Interviewer: The target is a Rieske (2Fe-2S) protein from Bacteroidota, and the sequence here may be only one domain of it: MNRKKFIRSCGLACAGLIGTLPVMHSCTSSRLIPGTISGDELIIPLTAFETRNGNTVYQKKYIVVENERLKYPICIYRISEVEYSALWMRCTHQGTELQVFGERLQCPAHGSEFSRNGEVHEGPASEPLRTFQYRISGNNIHLSLKAI
The starting binder, a minibinder of 63 residues, is: RRLRIIIFFLMMLYYAPRDPRAMRDLYRYLYNELSDEEIERYSPLFQFLYRLYRRYYRRYYRQ

The predicted pose of the binder on its target:
Amino acid sequence: MNRKKFIRSCGLACAGLIGTLPVMHSCTSSRLIPGTISGDELIIPLTAFETRNGNTVYQKKYIVVENERLKYPICIYRISEVEYSALWMRCTHQGTELQVFGERLQCPAHGSEFSRNGEVHEGPASEPLRTFQYRISGNNIHLSLKAI
Amino acid sequence: RRLRIIIFFLMMLYYAPRDPRAMRDLYRYLYNELSDEEIERYSPLFQFLYRLYRRYYRRYYRQ
């Protein structure tokens, strides 16, 4: 394969995938997991972490949960098979909704970053995120919504 | 599977200067589709792309 043919083939493949990205973007990247509020708890099925690739089921590193009664989403990181971290997605600097970037939550307003445990990784924010206590019951994770 | 992952990274590189929000959405999607082993394998590339996103998004967002 000569260099010109390789470059053209690579460009065509990228162009084809780029043409389909708006559909994938609409279907995949904006999807939030609806949680159910019962009493003082937000309940999410653990199957929300599952993703399929062929015959193999993987566990997502995180999910983002919403409910109409919550002003901000909650990011739930899977730290291990037995440990989770649930974080209020409100930047402690000026209250901008955070965005998940792998193992970090990033504030688009002024560039604050937070780790998976809610600690400040980079300012201007100086306070950790609100966290939620949780318990696992059956096939669900239950987040306590009680004020600390 | 490897070819599909490489194509996603190429698309992220294409969109980084052109549409940082599309690049972000590709990053977030791919990260959550990979196994723990694959995330470790591609970790340097994910870190590089995050820095690239921060560069282009900061310029775009500060307008």
Every structure and every change in binding discussed here is a model's prediction; none of it has been observed in an experiment. How would R24K + Y57K, one mutation in the binder's helix 2 and one in helix 3, change its engagement with the target?

Designer: The pair is predicted to weaken engagement, so the starting design remains the working design. In that design, binder R24 packs against target Q99 and F101, while binder Y57 packs against target P108. The model settles on no reliable pose for the double mutant, so its new contacts can't be read. Lysine at 57 has no aromatic ring to offer the proline, which may contribute, but the two mutations can't be separated.

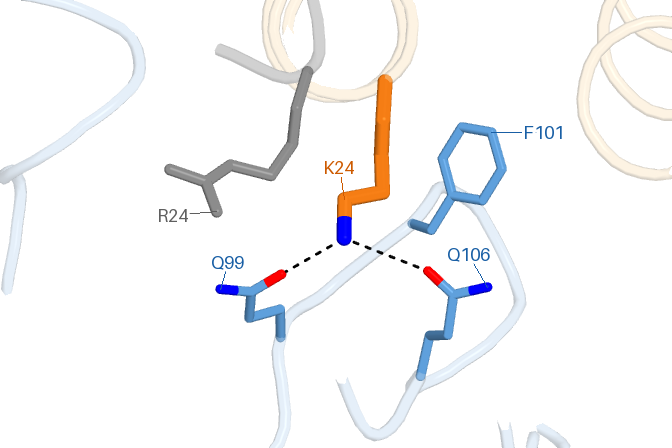
Close-up of R24K, with the old side chain in gray, the new one in orange and the target's Q99, F101 and Q106 in blue. These views use one predicted model apiece and draw its polar contacts as dashes; the text follows the consensus of the predictions, so the two can differ.

Interviewer: Next is Y53F, in helix 3. Does it improve complementarity at the interface?

Designer: No, binding is predicted to worsen, and Y53 stays. This tyrosine packs on target F101 and hydrogen-bonds to target Q99. Phenylalanine keeps the ring but has no hydroxyl, so the loss of that hydrogen bond is the likely reason. The variant's own pose is too uncertain to confirm it.

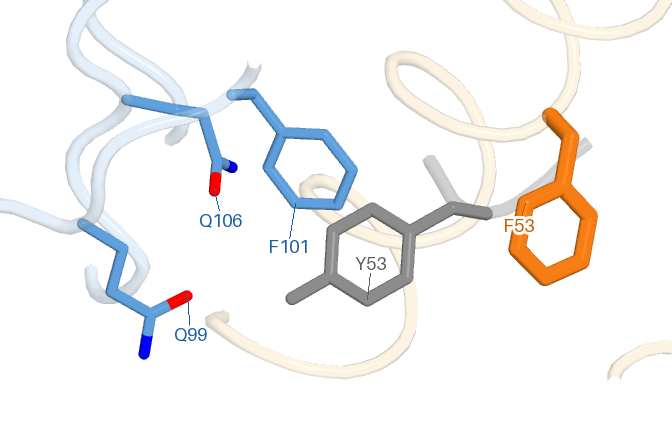
Y53F laid onto the earlier design's pose, beside the target's Q99, F101 and Q106.

Interviewer: Now R28Q, in helix 2. Is it expected to be affinity-enhancing or affinity-reducing?

Designer: It is expected to be enhancing, and Q28 joins the working design. R28 hydrogen-bonds to the backbone of target V100. Q28 keeps that bond and adds one to target R31, while the pose shifts somewhat. A plausible reason is charge: arginine would sit near a target arginine and be repelled, whereas glutamine is neutral and can still hydrogen-bond.

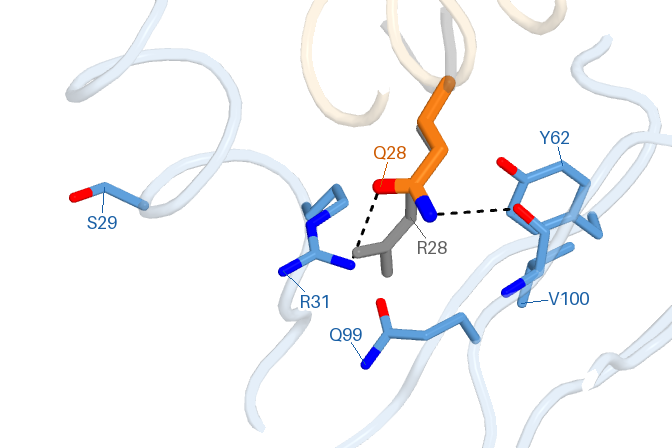
Close-up of R28Q with the target's S29, R31, Y62, Q99 and V100.

Interviewer: Take S43R, in helix 3. Would you classify its effect on binding as increased, decreased or unchanged?

Designer: Increased, by the model's prediction, so R43 is carried forward as well. S43 has no steady contact with the target. R43 forms a salt bridge with target E103, a pairing of opposite charges that probably accounts for much of the gain. The pose also shifts: binder Y31 now hydrogen-bonds to E103, and the backbone of binder L34 hydrogen-bonds to target K61.

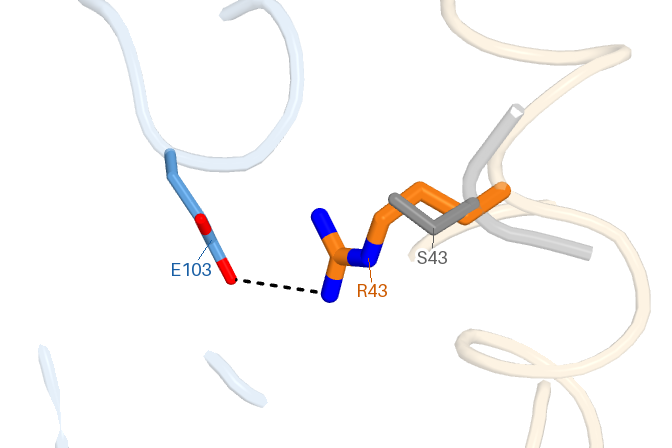
Close-up of S43R with the target's E103.

Interviewer: The next step is I7L + Y27W, in helices 1 and 2. Does this variant retain less affinity for the target than the working design?

Designer: No, it is predicted to hold more, and both mutations are kept. At position 7, I7 packs on target L17, and L7 makes only marginal contact with it. At position 27, tyrosine and tryptophan both pack on target F101. Around them the pose moves. Binder M23 now reaches F101, and binder R24 and D25 pack on target R31. In exchange, Q28 loses its bond to the V100 backbone, N32 its packing on target Y62, and E33 its hydrogen bond to target T51. This step alone can't say which mutation matters.

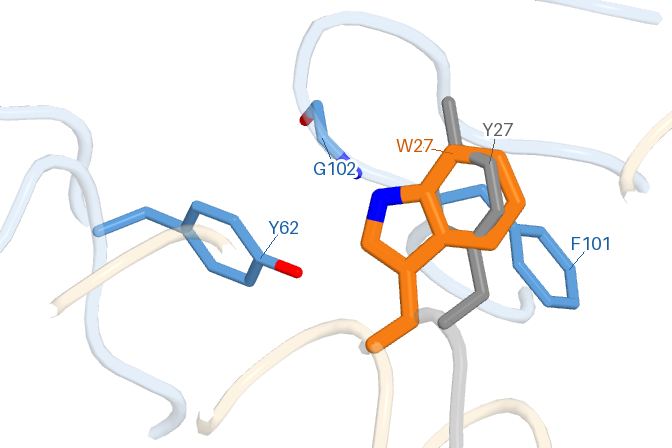
Close-up of Y27W with the target's Y62, F101 and G102.

Interviewer: Then consider W27Y, which puts tyrosine back at 27 and leaves L7 in place. How would that change engagement?

Designer: It is predicted to weaken engagement, so W27 stays. This isolates position 27: with L7 present, tryptophan is favored over tyrosine. Y27 still packs on target F101, and the bonds to V100 and T51 return, as does the packing on Y62. But M23 loses F101, R24 loses its packing on target R31, and Q28 loses its bond to the R31 backbone. The larger aromatic surface of tryptophan may suit the area around F101 better.

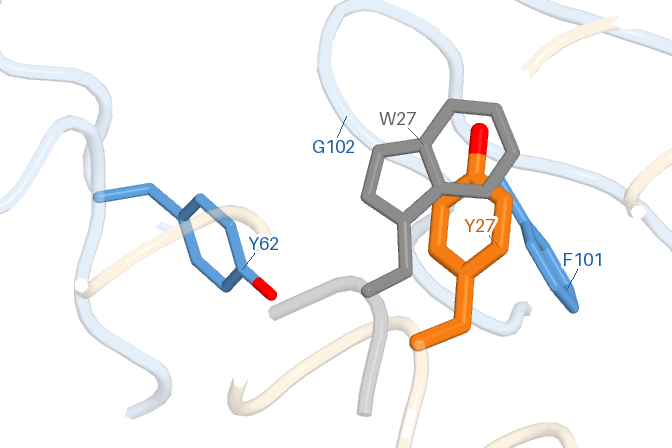
Close-up of W27Y with the target's Y62, F101 and G102.

Interviewer: L13F is in helix 1. Does it improve complementarity with the target?

Designer: No, binding is predicted to worsen by a large margin, and L13 remains. Neither side chain has a steady target contact, so the effect is indirect. The pose shifts, and the packing of M23 on F101 and of R24 on R31 disappears. Binder R1 gains contact with target N53, and W27 with target G102, without making up for it. The contacts don't show why phenylalanine causes the shift.

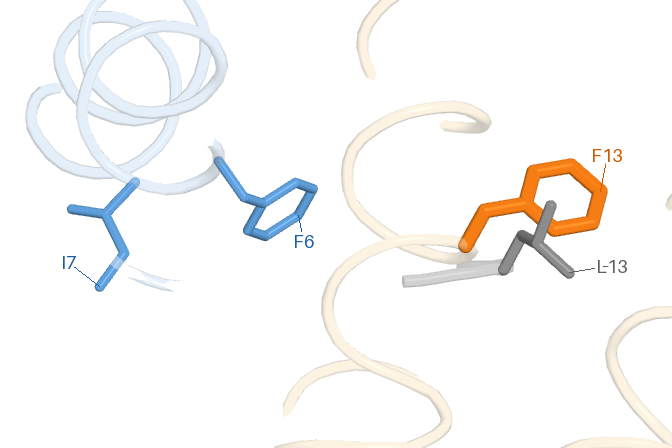
Close-up of L13F with the target's F6 and I7.

Interviewer: What about D36G, in helix 3? Is it expected to enhance or reduce affinity?

Designer: It is expected to reduce it, and strongly, so D36 stays. The aspartate forms a salt bridge with target K61. Glycine has no side chain to replace that charge and has little contact with the lysine, which is the likely root of the loss. The pose shifts too, and M23 and R24 again lose their packing on F101 and R31, even though Q28 and N32 regain contacts with V100 and Y62.

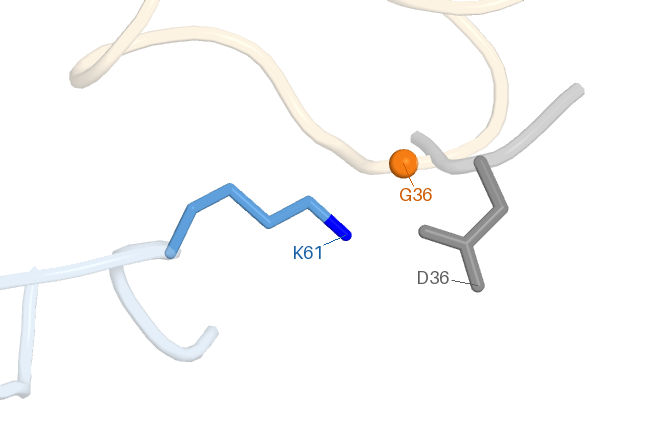
Close-up of D36G with the target's K61.

Interviewer: L13M + Y53V changes helices 1 and 3 together. Increased, decreased or unchanged binding?

Designer: Decreased, according to the prediction, and neither mutation is kept. In the working design, Y53 packs on target F101 and Q106 and hydrogen-bonds to Q106. V53 retains only the packing on F101. Valine is smaller and has no polar group, which may explain part of the loss. Position 13 has no steady target contact before or after, but since it changes at the same time, its share is unknown.

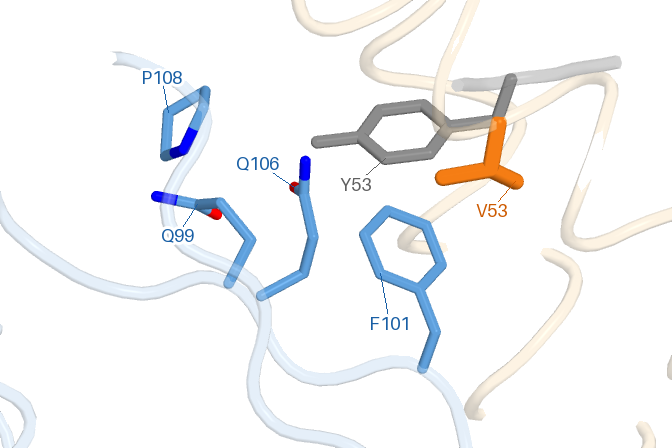
Close-up of Y53V with the target's Q99, F101, Q106 and P108.

Interviewer: Next, L13E + Y61F, in helix 1 and the loop at the binder's end. Does this variant retain less affinity than the working design?

Designer: No, it is predicted to retain about the same, and the working design stands. Y61 packs on target Q99 and P108, and so does F61, so the ring seems to be what counts there. E13 picks up packing on target I7, with no visible benefit. Small opposing effects could still be hidden in the pair.

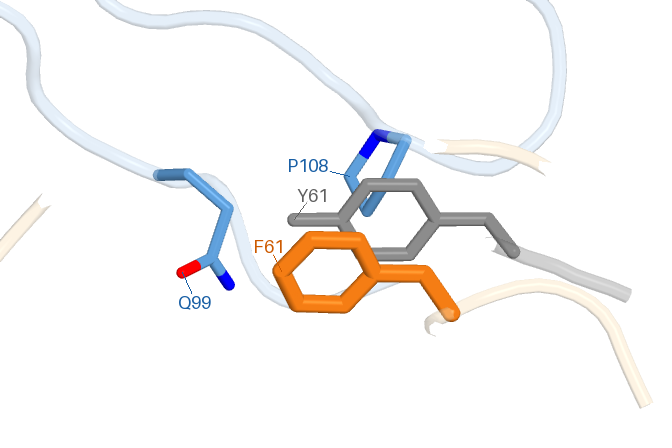
Close-up of Y61F with the target's Q99 and P108.

Interviewer: And Y56D, in helix 3: how would it change engagement?

Designer: It is predicted to leave engagement essentially unchanged, so Y56 is retained. Neither the tyrosine nor the aspartate has a steady contact with the target, which fits a neutral result. The one new contact is binder A22 packing on target M24.

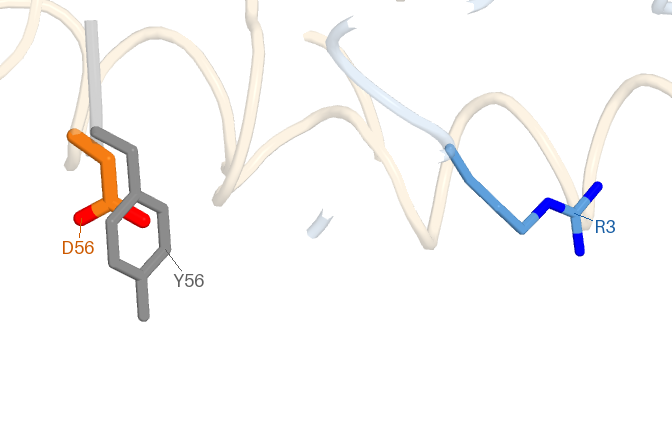
Close-up of Y56D with the target's R3.

Interviewer: Back to helix 1 with L13W. Does it improve complementarity?

Designer: No, binding is predicted to be unchanged, and L13 stays. Tryptophan, like leucine, makes no steady target contact here. Bulk alone therefore can't explain the large loss with L13F, because tryptophan is bigger still. The contacts leave that difference unexplained.

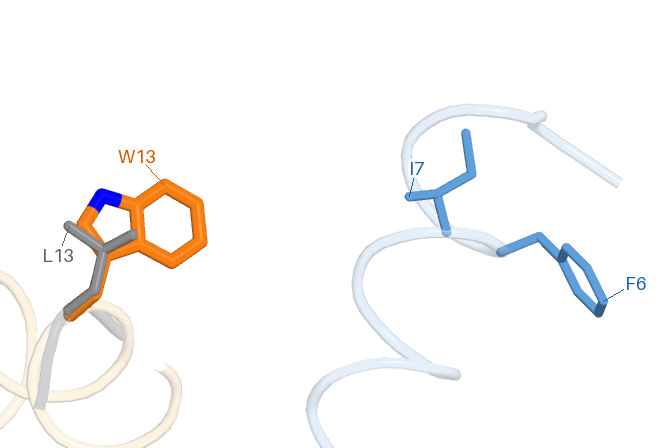
Close-up of L13W with the target's F6 and I7.

Interviewer: Q28Y returns to helix 2. Is it expected to be enhancing or reducing?

Designer: It is expected to be neither, and Q28 is kept. Q28 hydrogen-bonds to the backbone of target R31 and packs on target Y62. Y28 packs on both R31 and Y62 and hydrogen-bonds to target K60, while neighboring Y29 takes up a bond to the R31 backbone. One set of contacts seems to stand in for the other, and tyrosine, like glutamine, is neutral.

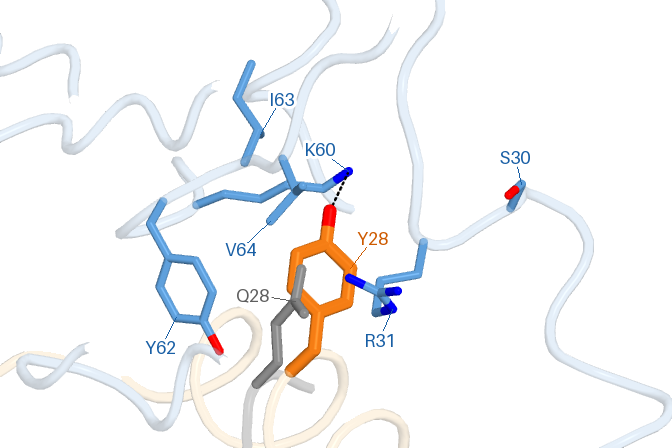
Close-up of Q28Y with the target's S30, R31, K60, Y62, I63 and V64.

Interviewer: How do you classify R18Q + N32S, in helices 1 and 2: increased, decreased or unchanged?

Designer: Decreased, with a large predicted loss, so both original residues stay. R18 has only slight contact with target I7. N32 does more: it packs on target K60, and its side chain hydrogen-bonds to the backbone of target K61 and Y62. Serine is shorter and may not keep those bonds. That is only a suspicion, since the variant's pose is unreliable and the mutations come together.

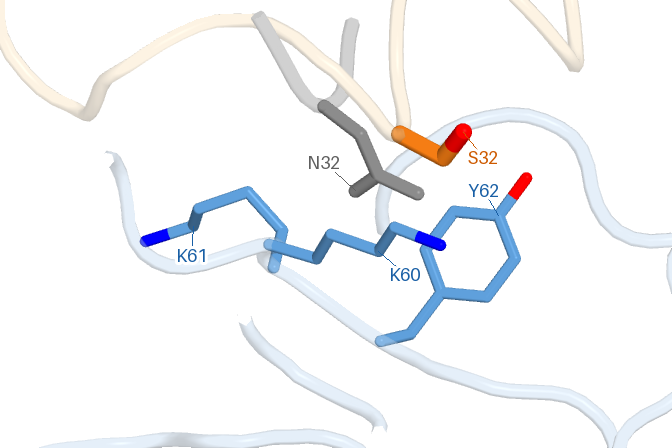
Close-up of N32S with the target's K60, K61 and Y62.

Interviewer: Q28R restores the starting residue at 28, now in the working design. Does it retain less affinity?

Designer: Yes, it is predicted to retain far less, and Q28 stays. Glutamine's bond to the R31 backbone and its packing on Y62 are the contacts at stake. No trustworthy pose emerges for R28, but repulsion between its positive charge and target R31 is a reasonable explanation. It also agrees with the gain from R28Q and with the neutral tyrosine being tolerated.

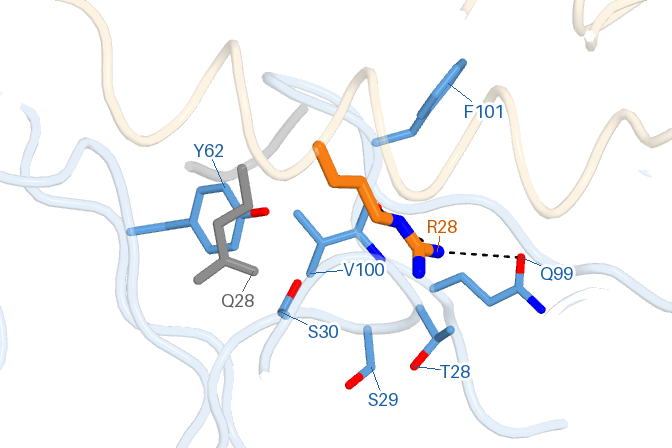
Close-up of Q28R with the target's T28, S29, S30, Y62, Q99, V100 and F101.

Interviewer: I39Q is in helix 3. How would it change engagement?

Designer: It is predicted to weaken engagement severely, so I39 remains. Isoleucine packs on target K61. Glutamine hydrogen-bonds to target Y62 instead, and the binder adopts a different pose. Exchanging a greasy side chain for a polar one probably costs the packing that helps hold helix 3 in place.

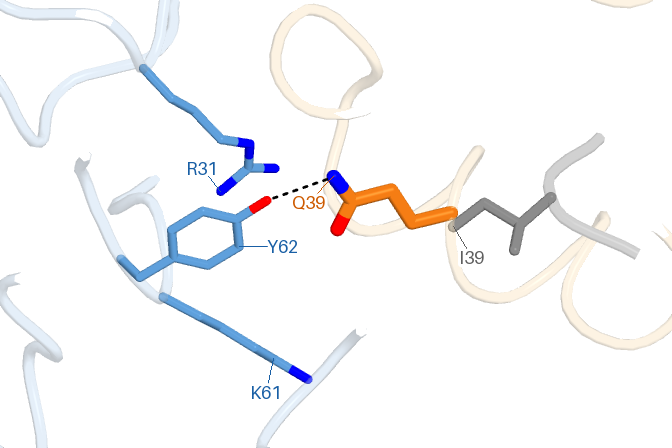
Close-up of I39Q with the target's R31, K61 and Y62.

Interviewer: Y53M tests helix 3 again. Does it improve complementarity?

Designer: No, binding is predicted to worsen, and Y53 is kept. M53 still packs on target F101 and Q106 but loses the hydrogen bond to Q106, since methionine has neither a hydroxyl nor an aromatic ring. M23 also loses F101, Y50 loses Q106 and Y61 loses Q99. New contacts from E33 to T51, Y57 to Q99 and R58 to P108 don't compensate.

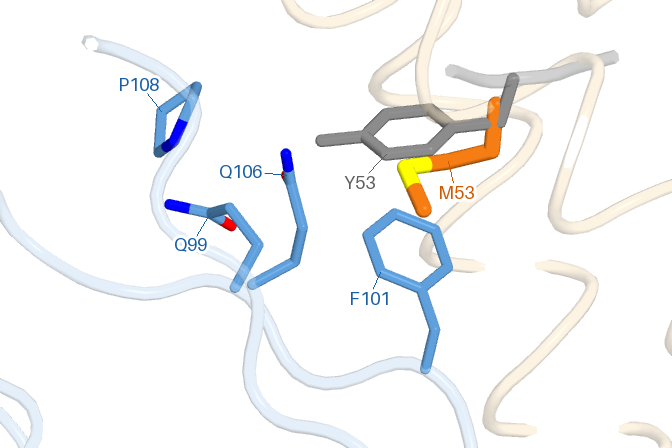
Close-up of Y53M with the target's Q99, F101, Q106 and P108.

Interviewer: And D25N + E33D, both in helix 2: expected to be enhancing or reducing?

Designer: It is expected to be strongly reducing, and neither is adopted. D25 packs on target R31 and forms a salt bridge with it. N25 carries no charge and hydrogen-bonds to the backbone of target S29 instead. R24 and Q28 lose their contacts with R31 as well. E33 and D33 each make only marginal contact, with T51 and N53 respectively. Losing the salt bridge is the likelier cause, though the pair doesn't prove it.

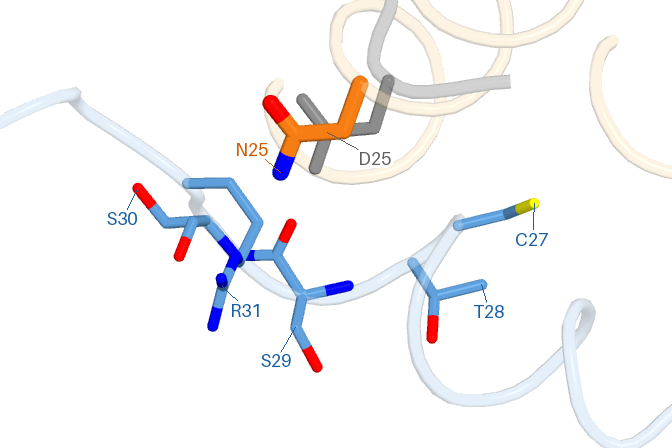
Close-up of D25N with the target's C27, T28, S29, S30 and R31.

Interviewer: Where does that leave the working design?

Designer: It carries I7L, Y27W, R28Q and S43R, and is predicted to bind far better than the start. The final sequence is: RRLRIILFFLMMLYYAPRDPRAMRDLWQYLYNELSDEEIERYRPLFQFLYRLYRRYYRRYYRQ

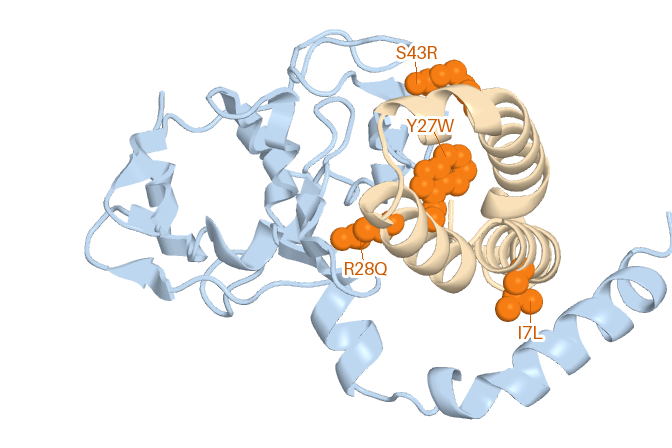
The whole final complex, with the target in pale blue, the binder in pale orange and the side chains that differ from the start as orange spheres.

Interviewer: What, then, does this target want from a binder?

Designer: The predictions favor aromatic side chains around target F101. Tryptophan is best of the two tried at 27. Position 53 wants tyrosine, with both ring and hydroxyl, as phenylalanine and methionine each lose affinity and valine does so in a pair. Y50 also packs there, though it is never varied. Near target P108, rings at 57 and 61 look useful, and phenylalanine seems acceptable at 61.

Charge should be matched to the target's. An acid at 36 answers K61, arginine at 43 answers E103, and aspartate at 25 probably answers R31. R54 bridges target E113 and E122, but remains untested. Position 28 should be neutral and able to hydrogen-bond: glutamine and tyrosine are both fine, while arginine is costly.

Position 39 favors a greasy side chain against K61, and N32 is probably worth keeping for its bonds to the target's backbone. The things to avoid are positive charge beside R31, glycine at 36, a polar residue at 39 and phenylalanine at 13, the last for reasons the contacts don't reveal.